# Supplementary Note: Residue Changes in a Minibinder Against a Tail Assembly Chaperone

Target, tail assembly chaperone from Moraxella (possibly one domain of it): MAKTLTDDELAQLERQEQEQAQAKQTQNEPDYAQDLSILFPNQSLLIGGKTVKLKEYAFVEWLALRQTYAPFIAKFTALMTASDDVLVDDVLAFFEDEFADLKGLLLASLDEPADFLDSLTLTEMESLMLGWWQVNKHFFMKSVVRAVRKNQTKSQSAGA

Starting binder, a minibinder of 79 residues: SANFSARELEDYEAMLRLGRQKYRRRLAEEGVDPADLSEEERRRRIRENVRAQRNAFSLVVPNPELQDLFERTLYEQLQ

Predicted complex (target, then binder):
């Protein structure tokens, strides 16, 4: 049996929906960004009042980037596999030390001109780097996973 | 569970394997046999190492449920 809503009941439902939408908009920005990353791997960031989008590399694009930035990938793999105590600041310091290569990787994920990065503050650049990492980390983690599996196979053979 | 993506689970498992390799390598580099440690010192070493590795894990897998599971599981695997 269908229930017929009065004009007052319909208006109340619309206010409830509007209030729910407003509550979602007031969620902490880190939680909102994480939710979007789960559903949509591309990420939008607010940098100096501008909405900046980061994209996941296309597969063919990644093949070219992997070749060009092989030294960066190898050094990152060494950081993740050799050090026990890897903090966010250690990864950010690595990104700063290797920025000549990272700059190209960042720009490939952005739809911004190359000079966009020149004006960023430290905090803005670190937010961009971490956002880029969240969108594209699985490409780099393939190298780490491969190194881990190679070591695990040797250990199991030696210990068996 | 159904709440975790295939990418998350692959990274979770890789980080567990890496975590075991890192701890065992650390002991070998220091020349430490875990059988020679008191129970209290062995647990202390494991807790400190697992906490350090949780930081790296969170950069790779930001899901807090997997971060908690990683810490507990790695600790138990290293005991």
């Amino acid at each position: 049996m269908a229930k017929t809503l009065t004009d007052d009941e319909l208006a109340q439902l619309e206010r409830q929906e509007q209030e729910q939408a407003q509550a979602k908009q007031t969620q902490n920005e880190p939680d909102y960004a994480q939710d979007l990353s789960i559903l949509f791997p591309n990420q939008s960031l607010l940098i100096g009042g501008k909405t900046v989008k980061l994209k996941e590399y296309a597969f063919v694009e990644w093949l070219a980037l992997r070749q060009t930035y092989a030294p960066f990938i190898a050094k990152f793999t060494a950081l993740m596999t050799a050090s026990d105590d890897v903090l966010v600041d250690d990864v950010l310091a690595f990104f700063e030390d290797e920025f000549a290569d990272l700059k190209g990787l960042l720009l490939a994920s952005l739809d911004e001109p190359a000079d966009f990065l020149d004006s960023l503050t430290l905090t803005e650049m670190e937010s961009l780097m971490l956002g880029w990492w969240q969108v594209n980390k699985h490409f780099f983690m393939k190298s780490v996973v491969r190194a881990v599996r190679k070591n695990q196979t040797k250990s199991q053979s030696a210990g068996a | 569970s159904a709440n975790f993506s295939a990418r998350e689970l692959e990274d979770y498992e890789a980080m567990l394997r890496l975590g075991r390799q890192k701890y065992r390598r650390r002991l070998a580099e220091e020349g430490v046999d875990p059988a020679d440690l008191s129970e209290e010192e062995r647990r202390r070493r494991i807790r400190e190492n697992v906490r350090a590795q949780r930081n790296a894990f969170s950069l790779v897998v930001p899901n807090p449920e997997l971060q908690d599971l990683f810490e507990r599981t790695l600790y138990e695997q290293l005991q």

Nobody has measured binding for any of these designs; every structure, contact and effect described here is the output of a structure prediction model.

## The first helix: Arg7, Glu10, Leu18 and Arg26

Trial 1 makes two changes to the starting binder, which serves as the first incumbent: Arg7Ile + Glu10Val. Both sit on the binder's first helix. Arg7 forms a salt bridge with the target's Glu56, and it hydrogen-bonds to and packs against the target's His138. Glu10 makes only light contact with the target's Val145 and Arg149. The double variant is expected to be a much weaker binder, so the incumbent stays. The model does not settle on a reliable placement for it, leaving no new contacts to read. A likely reason is the loss of charge, since neither isoleucine nor valine can pair with Glu56 or Arg149, but the two changes cannot be separated here.

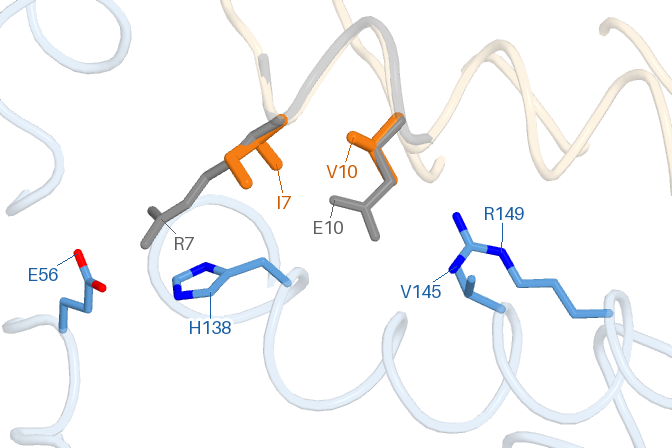
Close-up of Arg7Ile + Glu10Val laid onto the earlier design's pose, near the target's Glu56, His138, Val145 and Arg149; old side chains are gray, new ones orange and target residues blue. Dashes in these pictures mark polar contacts in a single prediction; the text counts only contacts that most of the models share.

Trial 2 takes Glu10 alone and reverses its charge: Glu10Arg. The glutamate lies near the target's Arg149, with Val145 alongside, and touches both only lightly. This change is predicted to diminish binding by a large margin, and the incumbent is kept. Again the predicted complex is too uncertain to show what the new arginine does. Repulsion between two positive charges, Arg10 on the binder and Arg149 on the target, is a plausible cause.

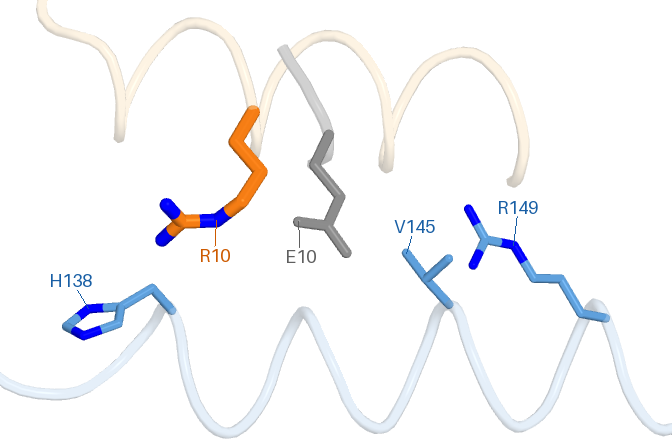
Close-up of Glu10Arg with the target's His138, Val145 and Arg149.

Trial 3 combines Leu18Lys + Arg26Leu, in effect swapping a greasy residue for a charged one at one site and the reverse at the other. In the incumbent, Leu18 packs against the target's Thr81 and Val148, while Arg26 forms a salt bridge with the target's Asp84. Binding is predicted to fall sharply, and neither change is carried forward. No dependable pose emerges. Each site probably loses chemistry that suits it, a nonpolar contact at 18 and a charge pair at 26, though the trial cannot say which loss matters more.

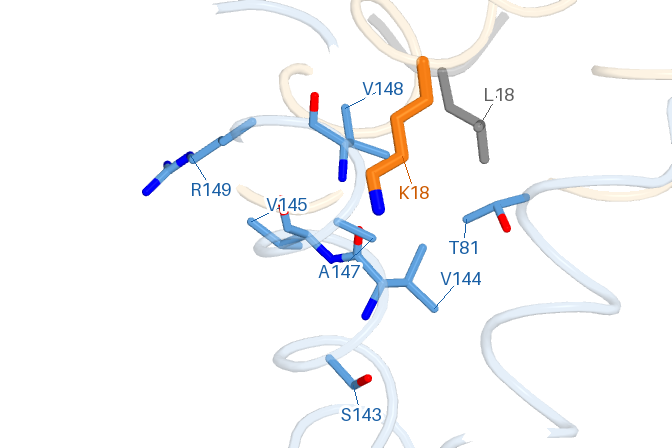
Close-up of Leu18Lys laid onto the earlier design's pose, with target residues including Thr81, Val144, Val148 and Arg149.

## Val60 on the second helix, and back to the first

Trial 4 moves to the second helix with Val60Ile. Val60 packs against the target's Met141, and its backbone hydrogen-bonds to the target's Lys137. The variant is expected to be a weaker binder, and valine remains in the incumbent. The model gives no trustworthy arrangement for the isoleucine. Since the new side chain is just as nonpolar and only one carbon larger, the contacts offer no clear explanation.

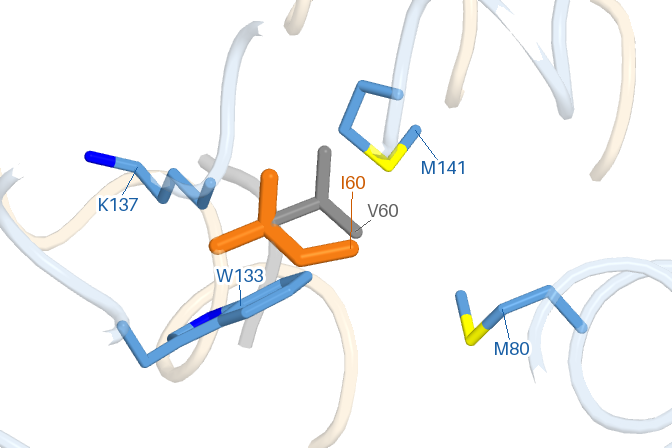
Close-up of Val60Ile with the target's Met80, Trp133, Lys137 and Met141.

Trial 5 pairs Arg7His + Leu18Phe. Arg7 still holds its salt bridge to the target's Glu56 and its contacts with His138; Leu18 still packs against Thr81 and Val148. The pair is predicted to bind far less well than the incumbent, which is unchanged. Where the new side chains would sit is unclear. Histidine is shorter than arginine and usually carries little positive charge, so a weakened pairing with Glu56 may contribute, but the phenylalanine could be equally responsible.

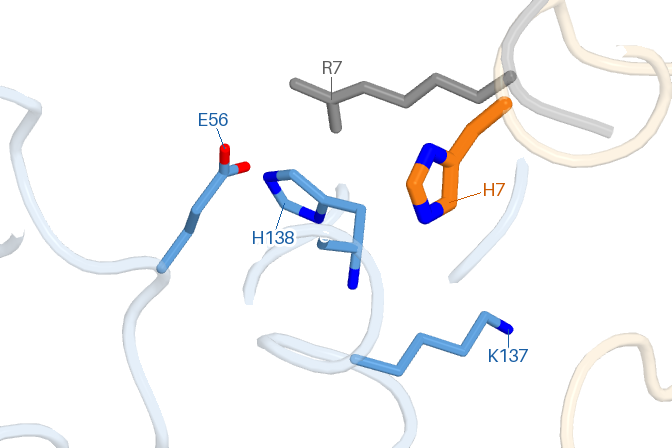
Close-up of Arg7His laid onto the earlier design's pose, with the target's Glu56, Lys137 and His138.

Trial 6 tests position 26 by itself, with Arg26Ile. The arginine's recorded contact is its salt bridge with the target's Asp84. A large loss of binding is predicted, and Arg26 stays in the incumbent. The variant's own pose cannot be trusted. An uncharged isoleucine cannot replace the salt bridge, which probably explains at least part of the drop.

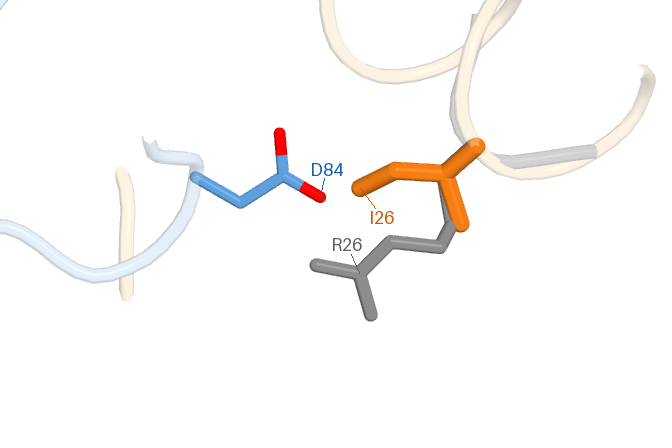
Close-up of Arg26Ile laid onto the earlier design's pose, with the target's Asp84.

Trial 7 enlarges a side chain in the middle of the first helix: Met15Trp. Met15 is only in light contact with two methionines of the target, Met80 and Met141. The tryptophan variant is expected to be a much weaker binder, and methionine is retained. The prediction does not resolve how the new ring would meet the target. Its bulk may be more than this part of the interface can take.

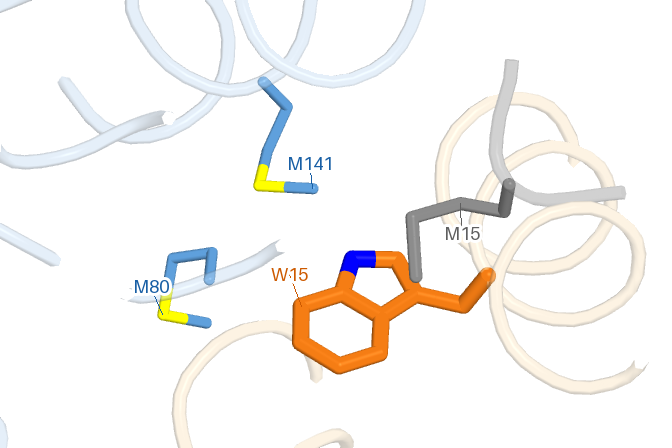
Close-up of Met15Trp with the target's Met80 and Met141.

Trial 8 returns to position 7 with a single change, Arg7Val. At stake are the salt bridge to the target's Glu56 and the hydrogen bond and packing to His138. Predicted binding drops steeply, and the incumbent keeps its arginine. With no other change present, the effect belongs to this position. No clear pose is available, but valine is short and uncharged, so it can supply neither the salt bridge nor the hydrogen bond.

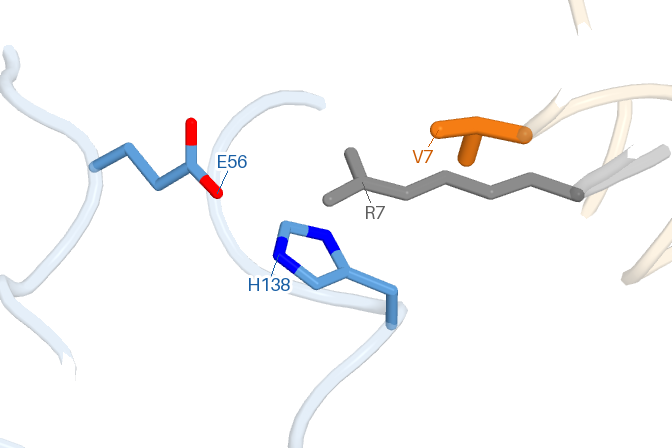
Close-up of Arg7Val with the target's Glu56 and His138.

## Asn55, Asp11 and the Glu10–Leu18 stretch

Trial 9 is Asn55Phe, on the second helix. Asn55 packs against the target's Leu87, which lies in a loop. The change is predicted to diminish binding greatly, and asparagine stays. Although a phenylalanine beside a leucine looks reasonable on paper, the model finds no convincing placement for it. The ring's extra size may be the difficulty.

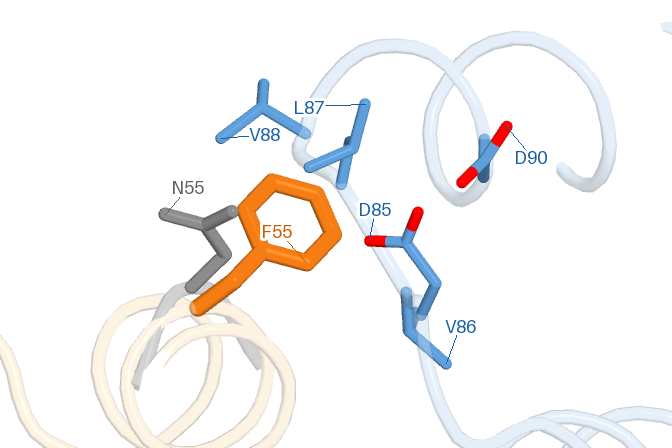
Close-up of Asn55Phe laid onto the earlier design's pose, with target residues including Asp85, Val86, Leu87 and Val88.

Trial 10 is the conservative change Asp11Glu on the first helix. Asp11 lightly touches the target's Met141 and Val145. The variant is expected to be a weaker binder than the incumbent, which therefore keeps aspartate. The new contacts are not defined. The charge is the same and the side chain is one carbon longer, so length is the obvious difference, but nothing in the contacts shows why it should matter.

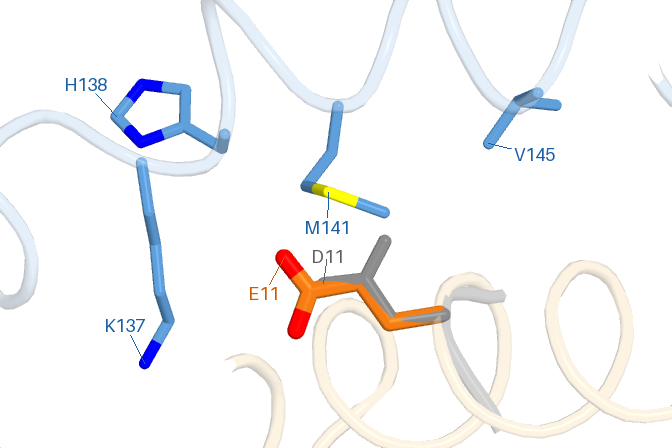
Close-up of Asp11Glu laid onto the earlier design's pose, with the target's Lys137, His138, Met141 and Val145.

Trial 11 joins Glu10Gln + Leu18Arg. Glu10 lies lightly against the target's Val145 and Arg149, and Leu18 packs against Thr81 and Val148. The combination is predicted to bind much more weakly, and the incumbent stands. Its pose remains unresolved. Placing a charged arginine where a leucine meets Val148 is a probable cost, though the loss of Glu10's negative charge may add to it.

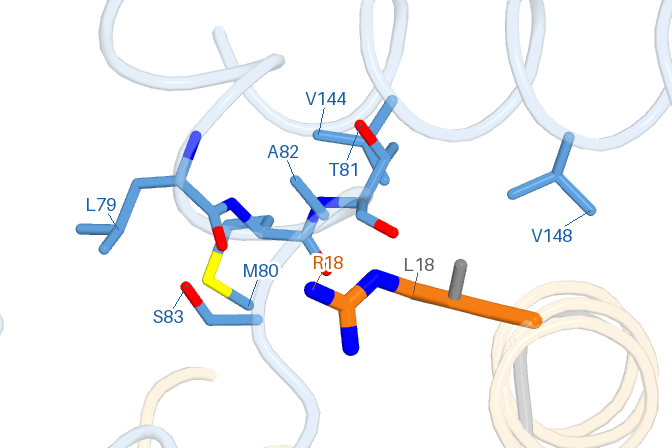
Close-up of Leu18Arg laid onto the earlier design's pose, with target residues including Thr81, Ala82, Val144 and Val148.

## Position 60 and the greasy contacts around it

Trial 12 revisits position 60 with Val60Phe. The valine packs against the target's Met141, and its backbone hydrogen-bonds to Lys137. This change is predicted to boost binding strongly, and Val60Phe becomes part of the incumbent. Phe60 now packs against the target's Phe76, Met80, Trp133 and Met141, a nonpolar and partly aromatic group that a larger aromatic ring probably fills better than valine. The binder also shifts: Asp11 gains a hydrogen bond to the target's His138, and Ala14 and Met15 pack against Met141, while Leu18 loses its contact with Thr81 and Lys22 its packing on Ser83.

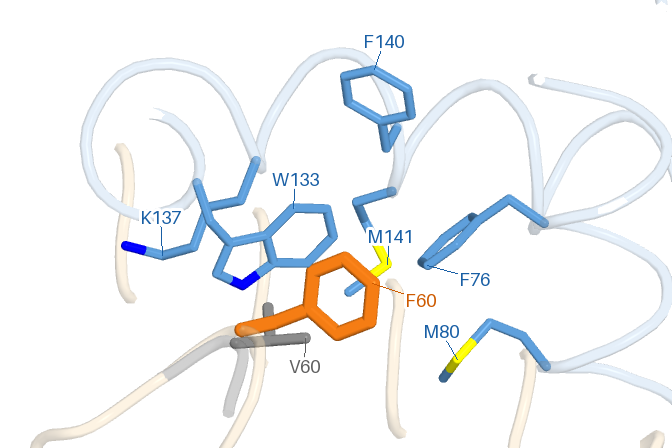
Close-up of Val60Phe, the old binder laid onto the new pose, with target residues including Phe76, Met80, Trp133 and Met141.

Trial 13 changes Leu18Ser in this new background, where Leu18 packs against the target's Val144 and Val148. The serine variant is expected to be a far weaker binder, so Leu18 remains. The model is unsure of the resulting complex. This time position 18 changes alone, and the likely reason is simple: serine is small and polar, a poor substitute for leucine beside two valines.

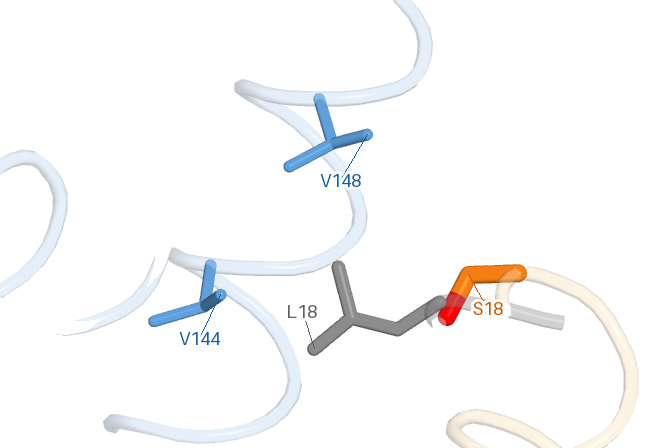
Close-up of Leu18Ser laid onto the earlier design's pose, with the target's Val144 and Val148.

Trial 14 applies Glu10Phe + Leu59Met. Glu10 now packs against the target's His138. Leu59 packs against Met80, Val86, Val88 and Val91, and its backbone hydrogen-bonds to Trp133. A large loss is predicted, and both original residues stay in the incumbent. No reliable contacts can be described for the pair. Methionine is also nonpolar, so the loss of Glu10's charge may be the greater problem, but the trial does not separate the two.

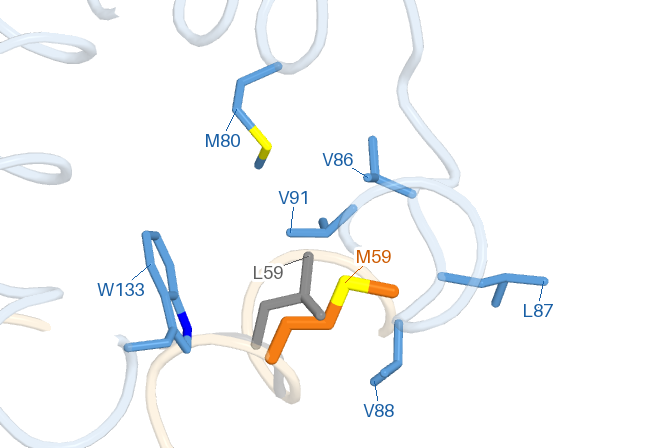
Close-up of Leu59Met laid onto the earlier design's pose, with target residues including Met80, Val86, Val88 and Val91.

## Asn49, Ala52 and the loop at Pro62

Trial 15 is Asn49His, on the second helix, where the asparagine hydrogen-bonds to the target's Asp84. The variant is expected to be a stronger binder, and His49 joins Phe60 in the incumbent. Oddly, the histidine itself holds no lasting contact with the target. The pose shifts instead: Arg17 packs against Val148, Leu18 regains Thr81, and Gln21's side chain hydrogen-bonds to the backbone of Val148. In exchange, Ala14 loses Met141, Gln21 loses its hydrogen bond to Gln152, and Ala52 loses Asp84. The gain may come from this rearrangement, but the contacts do not settle the matter.

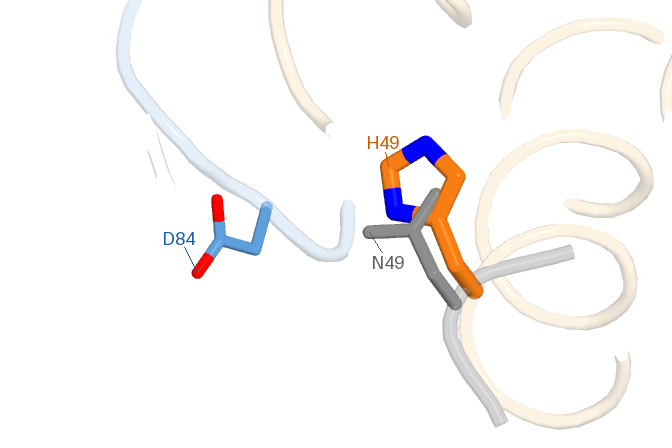
Close-up of Asn49His with the target's Asp84.

Trial 16 combines Ala52Arg + Pro62Asp. Ala52, on the second helix, packs against the target's Asp85; Pro62, in a loop, only brushes Lys137. Together the changes are predicted to improve binding, and both enter the incumbent. Arg52 still packs against Asp85, and Asp62 forms a salt bridge with Lys137. Each new side chain carries a charge opposite to that of its target neighbor, which probably helps, though the share due to each is unknown.

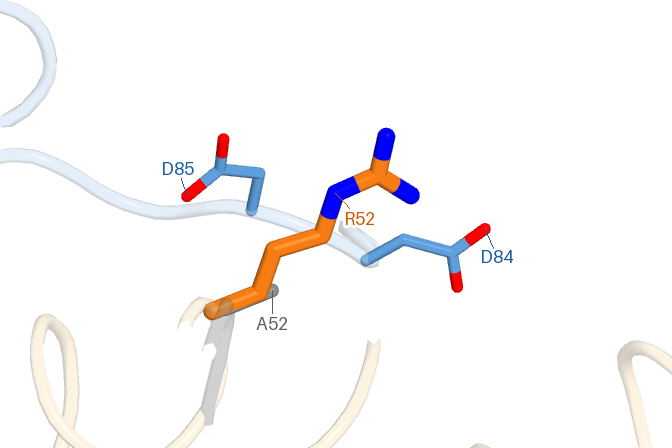
Close-up of Ala52Arg with the target's Asp84 and Asp85.

## The complete interface

The best design overall is the one from Trial 16, which carries Asn49His + Ala52Arg + Val60Phe + Pro62Asp and is predicted to bind far more strongly than the starting binder.

Final binder: SANFSARELEDYEAMLRLGRQKYRRRLAEEGVDPADLSEEERRRRIREHVRRQRNAFSLFVDNPELQDLFERTLYEQLQ

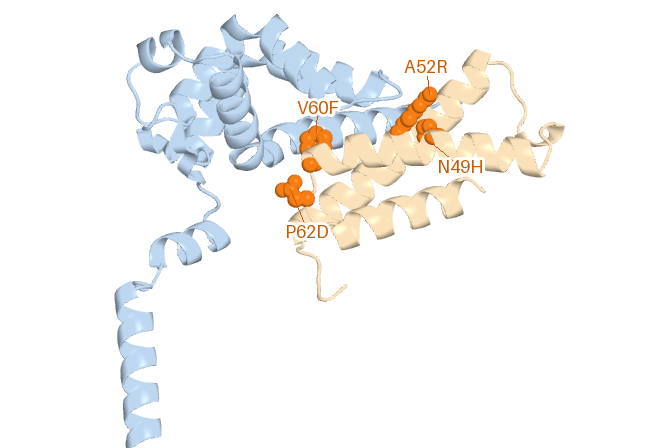
The whole final complex, with the target pale blue, the binder pale orange and the side chains that differ from the start shown as orange spheres.

## What this target wants from a binder

The predictions favor a nonpolar core flanked by well-matched charges. At position 60 they favor a large aromatic side chain: phenylalanine meets the target's Phe76, Met80, Trp133 and Met141, whereas isoleucine is predicted to be worse than valine, so added greasy bulk alone is not enough. Leucine is the best residue tried at position 18, facing Thr81 and Val148. Serine alone is predicted to be costly there, while lysine, arginine and phenylalanine fail only in company with other changes. Leu59 also makes broad nonpolar contacts, but its one replacement was paired with another.

Around this core, Arg7 is worth keeping. Valine alone is predicted to weaken binding greatly, and the final model retains the arginine's contacts with His138, although its salt bridge to Glu56 no longer appears. Arg26 also looks important, from the isoleucine result in the starting background; in the final model it is Arg25 that pairs with Asp84. Near Arg149, a positive charge at position 10 is best avoided, and neutral replacements there remain unproven because each came with a second change. Acidic Asp62 opposite Lys137 and basic Arg52 beside Asp85 are favored as a pair.

Lys22, Gln21, Arg25 and Gln53 reach the target's backbone through their side chains; these positions were never varied, so their value is inferred from contacts alone. The predictions also advise against tryptophan at 15, phenylalanine at 55 and glutamate at 11. His49 is favored without a clear contact to explain it, a reminder that a change can act through the pose as a whole.